User: The target is Replication protein A C-terminal domain-containing protein, from Deltaproteobacteria bacterium.

Target sequence: MKPAEKPARKRVISRKTAGSTGSETVLGIIKKHKKGIDVSQLKAKTGFNDKKIRNIVHRASKQGKIKRIGRGLYVMA

Starting nanobody: QVQLVESGGALVQPGGSLRLSCAASGFTFSSYTTRWYRQAPGKEREWVAGMYTEYGLISYEDSVKGRFTISRDDARNTVYLQMNSLKPEDTAVYYCNVFKSTDYWGQGTQVTVSS

Model: All structures and binding effects here are computed predictions, with no experimental measurements behind them.

User: Numbering each chain sequentially, what does Y52S+I58W do to the nanobody?

Model: This candidate is expected to be a weaker binder, so the start remains the working design. In CDR2, Y52 lies against target T25 and T46 and hydrogen-bonds to the T46 backbone; serine loses T25 and bonds to the target's K45 backbone instead. W58 reaches target R15 but gives up I58's backbone pairing with target S20. The pose shifts, and binder R35 and Y37 also lose hydrogen bonds.

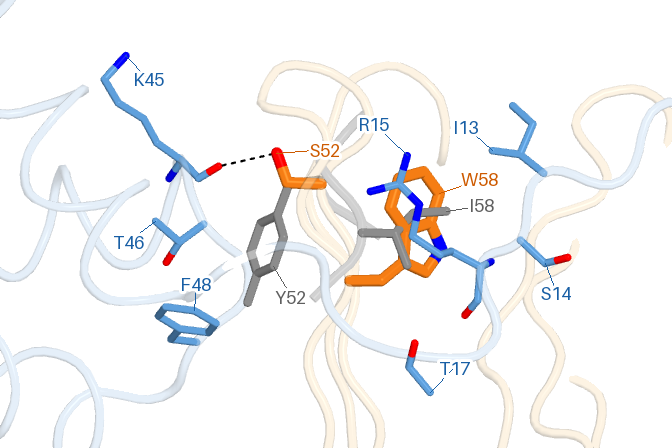
Y52S+I58W is shown near target R15, K45 and T46, with old side chains gray, new ones orange and target residues blue. Each close-up shows one of several predicted models, with close polar atoms joined by dashes; a bond that most other predictions lack is treated as absent in the text.

User: What about Y52W+L57V?

Model: A much weaker binder is expected. Both original residues touch target T25, and L57 also meets G28 on the same helix. The candidate cannot be placed reliably, so crowding by the larger tryptophan is only a guess.

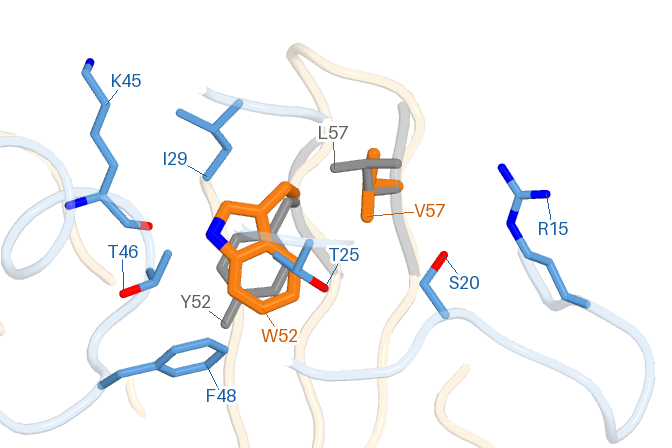
Y52W+L57V is overlaid on the earlier pose, near target T25 and T46.

User: How does T33D+L57I fare?

Model: It is expected to be a stronger binder and becomes the working design. I57 keeps leucine's contacts with target T25 and G28, while D33 in CDR1, like threonine, only grazes target K45. Binder S59 gains hydrogen bonds to the target backbone at S20 and T21, and binder R35 at K45, though R35 and Y37 lose some packing. Aspartate may suit the nearby positive lysine, but neither mutation can be credited alone.

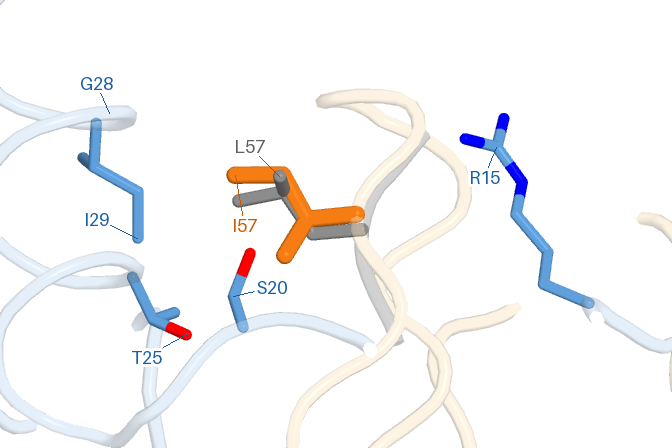
L57I is shown beside target T25 and G28.

User: With those carried forward, what does Y55R+I58N do?

Model: The result is expected to be a far weaker binder, with no dependable pose. Y55 in CDR2 nestles among target I29, K32, H33 and K45, hydrogen-bonding to H33 and K45, while I58 touches target S14 and R15. Arginine may be repelled by those lysines, and asparagine offers less nonpolar surface.

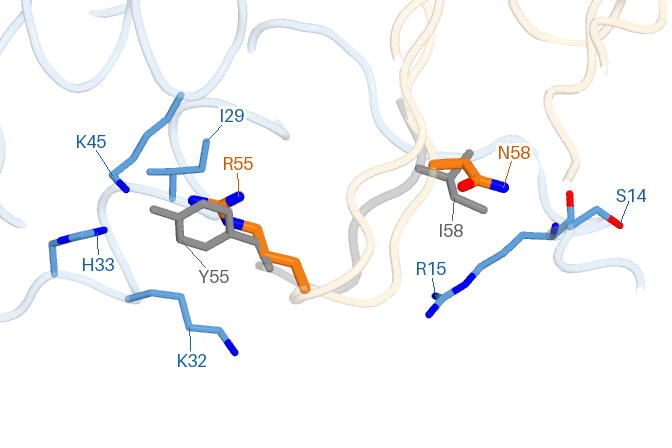
Y55R+I58N is overlaid on the earlier pose, near target R15, K32 and K45.

User: And S31N+Y52F+Y55H?

Model: Expect a much weaker binder, whose placement is uncertain. Binder S31 has no lasting target contact, so the tyrosines are likelier causes: F52 lacks the hydroxyl for bonding to target T46, and H55 offers a smaller ring to target I29 and K32.

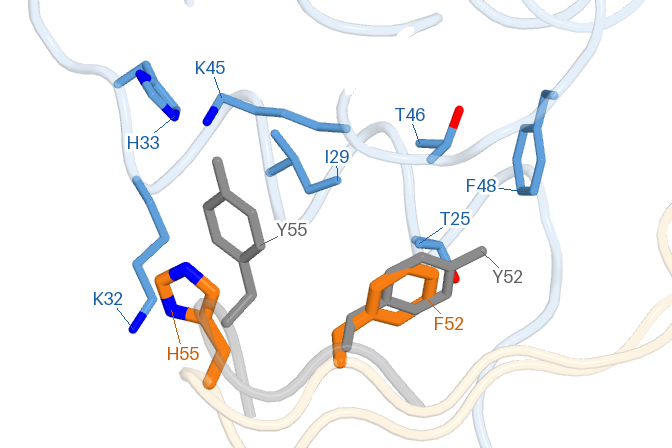
Y52F+Y55H is overlaid on the earlier pose, near target I29, K32 and T46.

User: What happens with R35S+Y52H+F99G?

Model: This is expected to be a far weaker binder. R35 in CDR1 hydrogen-bonds to the target backbone at A44, K45 and T46, a helix end where exposed carbonyls can suit arginine. No clear pose emerges, but S35 and H52 may be too short to reach that backbone. F99 in CDR3 only brushes target A44.

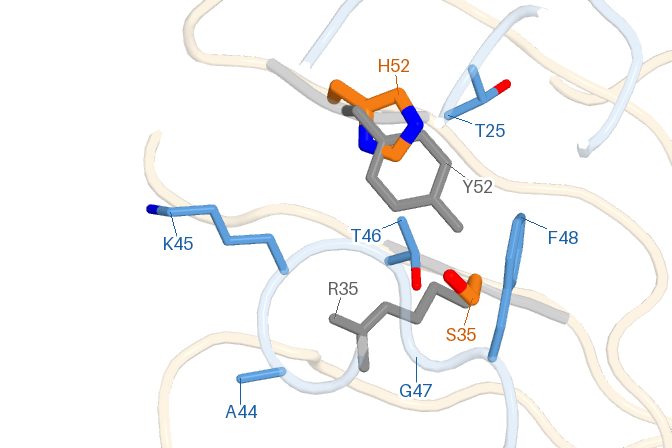
R35S+Y52H is overlaid on the earlier pose, near target A44, K45 and T46.

User: How about Y55W+I57Y?

Model: The candidate is expected to be a much weaker binder. Its contacts are unresolved, but I57 sits against target T25 and G28, where a bulky ring may not fit, and tryptophan lacks Y55's hydroxyl.

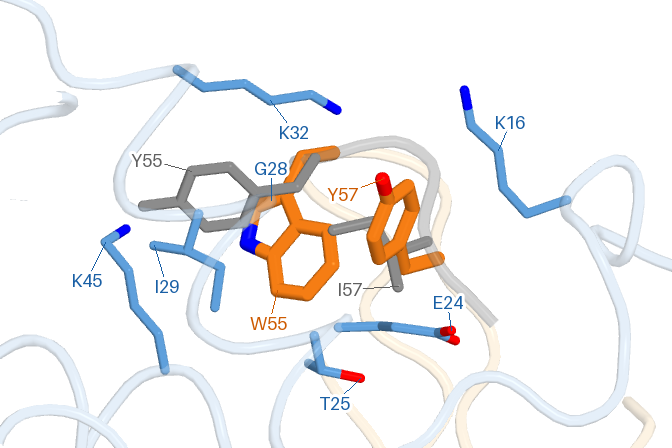
Y55W+I57Y is shown with target T25, G28, I29 and K32.

User: What does Y52H+E54L+S59N give?

Model: It is expected to give a far weaker binder, without a settled pose. Leucine cannot form E54's salt bridge to target K45. The other mutations may disturb the bonds from Y52 to target T46 and from S59 to target S20, T21 and T25.

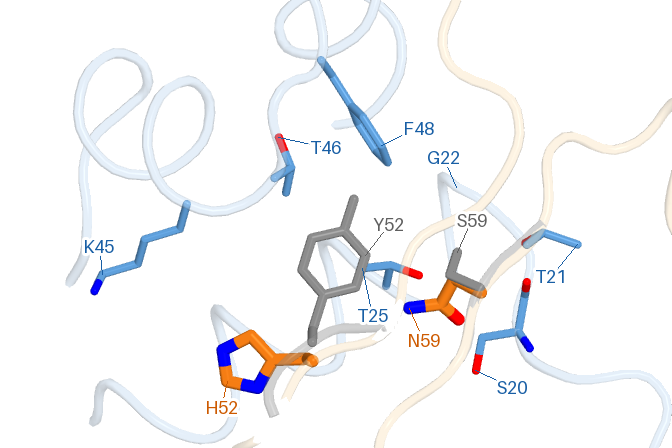
Y52H+S59N is overlaid on the earlier pose, near target S20, T25 and T46.

User: And R35D+Y55V?

Model: A much weaker binder is expected here. The geometry is uncertain, but aspartate cannot donate R35's hydrogen bonds to the target backbone, and valine has neither Y55's reach nor its means of bonding to target H33 and K45.

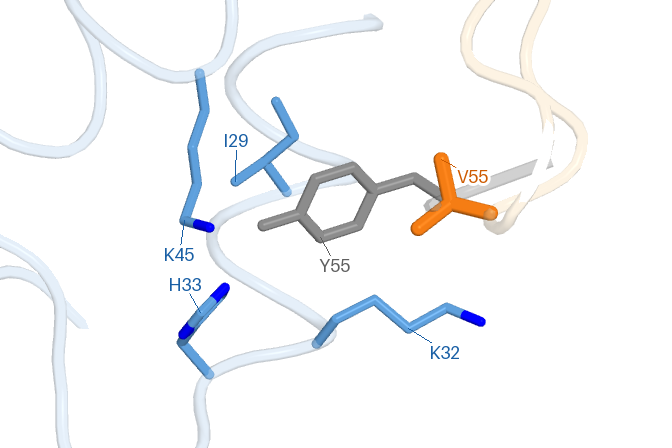
Y55V is overlaid on the earlier pose, near target H33 and K45.

User: What if the pair is R35L+Y55D?

Model: That too is expected to be a far weaker binder, with no reliable placement. Aspartate might attract target K32 and K45, but it removes the ring lying against them, and leucine's side chain cannot replace R35's hydrogen bonds.

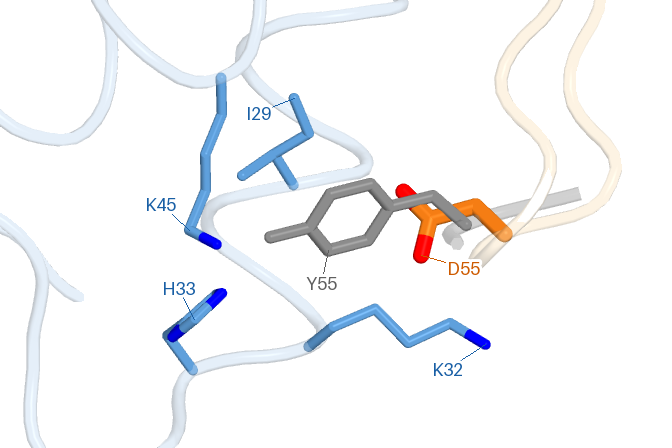
Y55D is overlaid on the earlier pose, near target K32 and K45.

User: How does S31T+Y55H+I57T compare?

Model: It is expected to be a much weaker binder than the working design. New contacts cannot be assigned. Binder S31 makes no steady contact, so the cost plausibly comes from shrinking Y55 and putting polar threonine where I57 covers target T25 and G28.

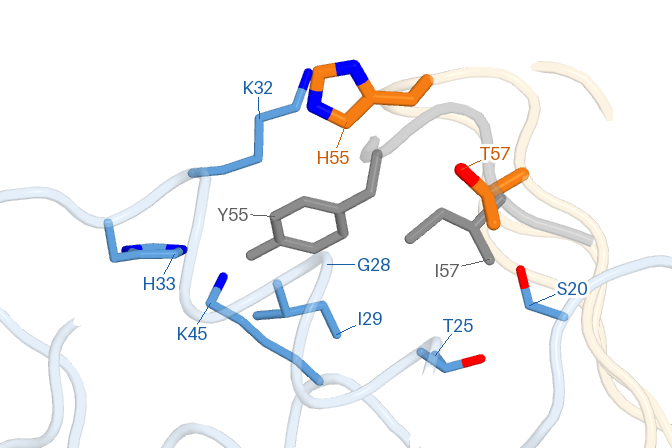
Y55H+I57T is overlaid on the earlier pose, near target T25, G28 and H33.

User: What about Y55F+S59N+F99S?

Model: Expect a far weaker binder, again with an unresolved pose. F55 keeps the ring but lacks the hydroxyl for bonding to target H33 and K45. That loss is not isolated, since N59 may upset the bonds around target S20 and S99 removes a ring near target A44.

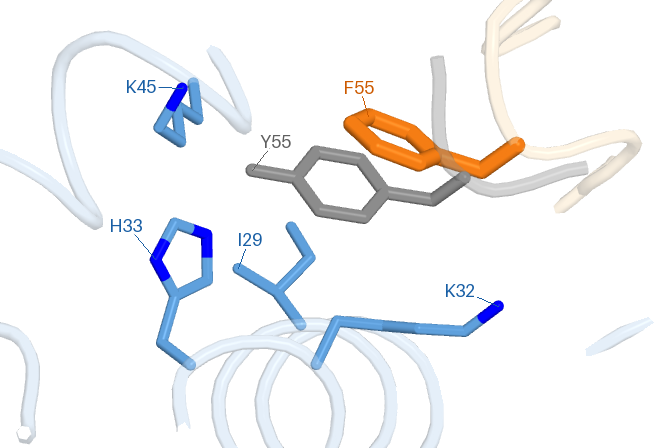
Y55F is overlaid on the earlier pose, near target H33 and K45.

User: What comes of Y52F+S59D?

Model: This candidate is expected to be a much weaker binder. F52 still rests on target T25 and T46 but loses the backbone hydrogen bond. D59 keeps serine's bond to target T25 while losing those to S20 and T21. The pose shifts, and binder I58 unpairs from target S20, suggesting that the ring's contacts alone cannot hold this arrangement.

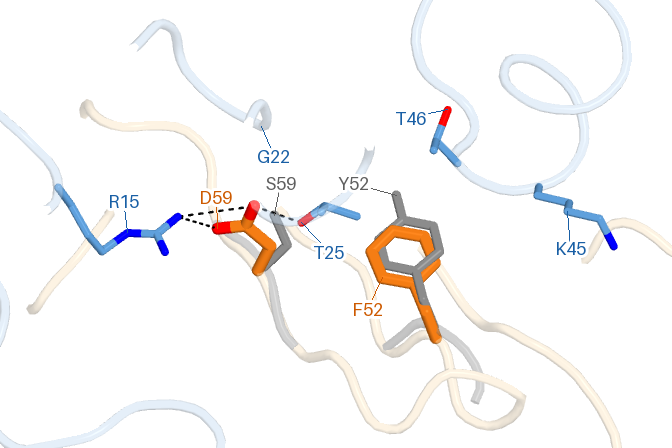
Y52F+S59D is shown near target T25 and T46, with the old binder overlaid on the new pose.

User: And Y52L+F99I?

Model: The expectation is a far weaker binder. L52 only skims target T25, I29 and K45, without tyrosine's bond to T46, while I99 stays as marginal to target A44 as phenylalanine. Binder S59 also loses its hydrogen bonds, so Y52 may help seat the rest of CDR2.

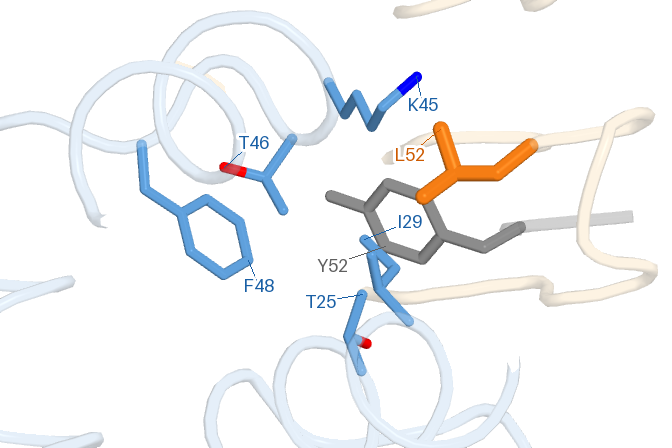
Y52L is shown with target T25, I29, K45 and T46.

User: What is predicted for Y55T+I57Y?

Model: It is expected to be a much weaker binder, and no trustworthy pose results. Threonine probably cannot span Y55's site between target I29 and K45, while tyrosine may crowd I57's spot beside target G28.

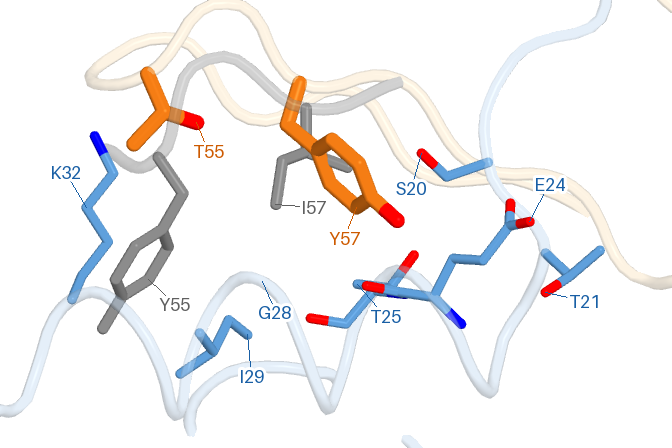
Y55T+I57Y is overlaid on the earlier pose, near target G28 and I29.

User: How does S59T+F99L do?

Model: A far weaker binder is expected, with its position undetermined. Threonine keeps a hydroxyl, but its extra methyl may not fit where S59 meets target S20 and T25. Replacing the F99 ring near target A44 could also contribute.

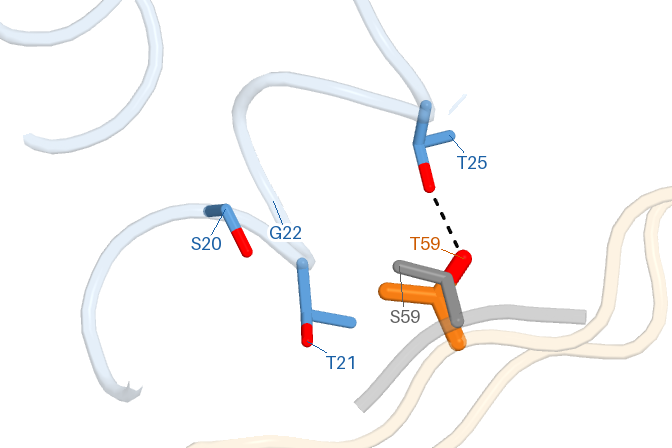
S59T is shown with target S20, T21 and T25.

User: What about T34L+F99Y+K100R?

Model: This one is expected to be a stronger binder, and it becomes the working design. Y99 rests against target A44, which phenylalanine only brushes. Binder positions 34 and 100 have no steady target contact before or after, while R35 loses its bond to target T46 and binder R72 leaves target I13. The fuller A44 contact may help, but indirect effects of the other mutations cannot be excluded.

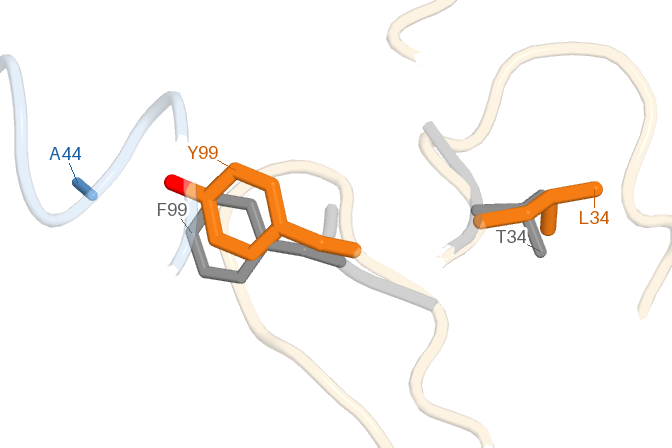
T34L+F99Y is shown with target A44.

User: On that background, what does R35Y+Y55L do?

Model: It is expected to make a weaker binder, in a different pose. Y35 touches target K45 without arginine's backbone bonds to A44 and K45. L55 meets target G28 instead of tyrosine's partners I29, K32, H33 and K45. The lost hydrogen bonds may explain the decline.

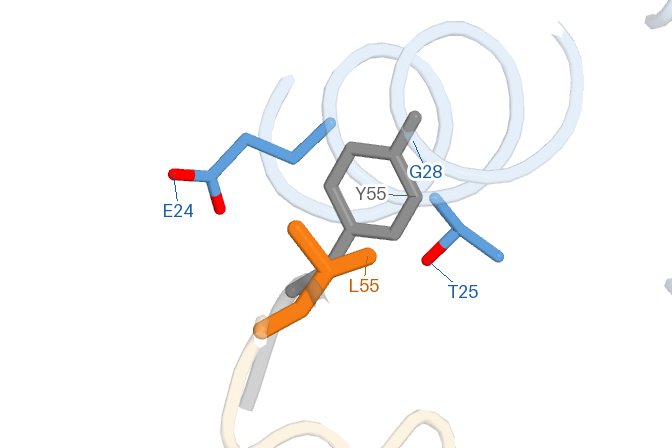
Y55L is shown near target E24, T25 and G28, with the old binder overlaid on the new pose.

User: Which design is best overall?

Model: The design carrying T33D+T34L+L57I+F99Y+K100R is expected to be a much stronger binder than the start, though its modelled interface is only moderately certain.

Its sequence is: QVQLVESGGALVQPGGSLRLSCAASGFTFSSYDLRWYRQAPGKEREWVAGMYTEYGIISYEDSVKGRFTISRDDARNTVYLQMNSLKPEDTAVYYCNVYRSTDYWGQGTQVTVSS

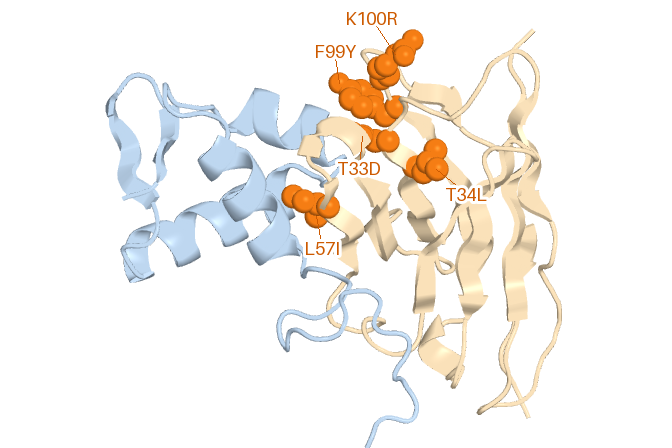
The whole complex shows the target in pale blue, the binder in pale orange and the mutated side chains as orange spheres.

User: What does this target want from a binder?

Model: The predictions favor an interface centred on CDR2. Tyrosines at 52 and 55 supply both rings and hydrogen bonds, an aliphatic residue such as I57 covers target T25 and G28, and small, polar S59 fits beside target S20, whose backbone pairs with binder I58 and Y60.

Around this core, they favor R35 bonding to the target's helix end and Y99 against target A44. Binder E54 and E61 pair with target K45 and K52 respectively, while framework Y37 and W47 meet the target's G47 and F48 loop.

They disfavor combinations that replace binder R35, Y52, Y55, I58 or S59, in some cases even conservatively, or that put a bulky ring at 57. Because every candidate combines mutations, these individual preferences remain inferences.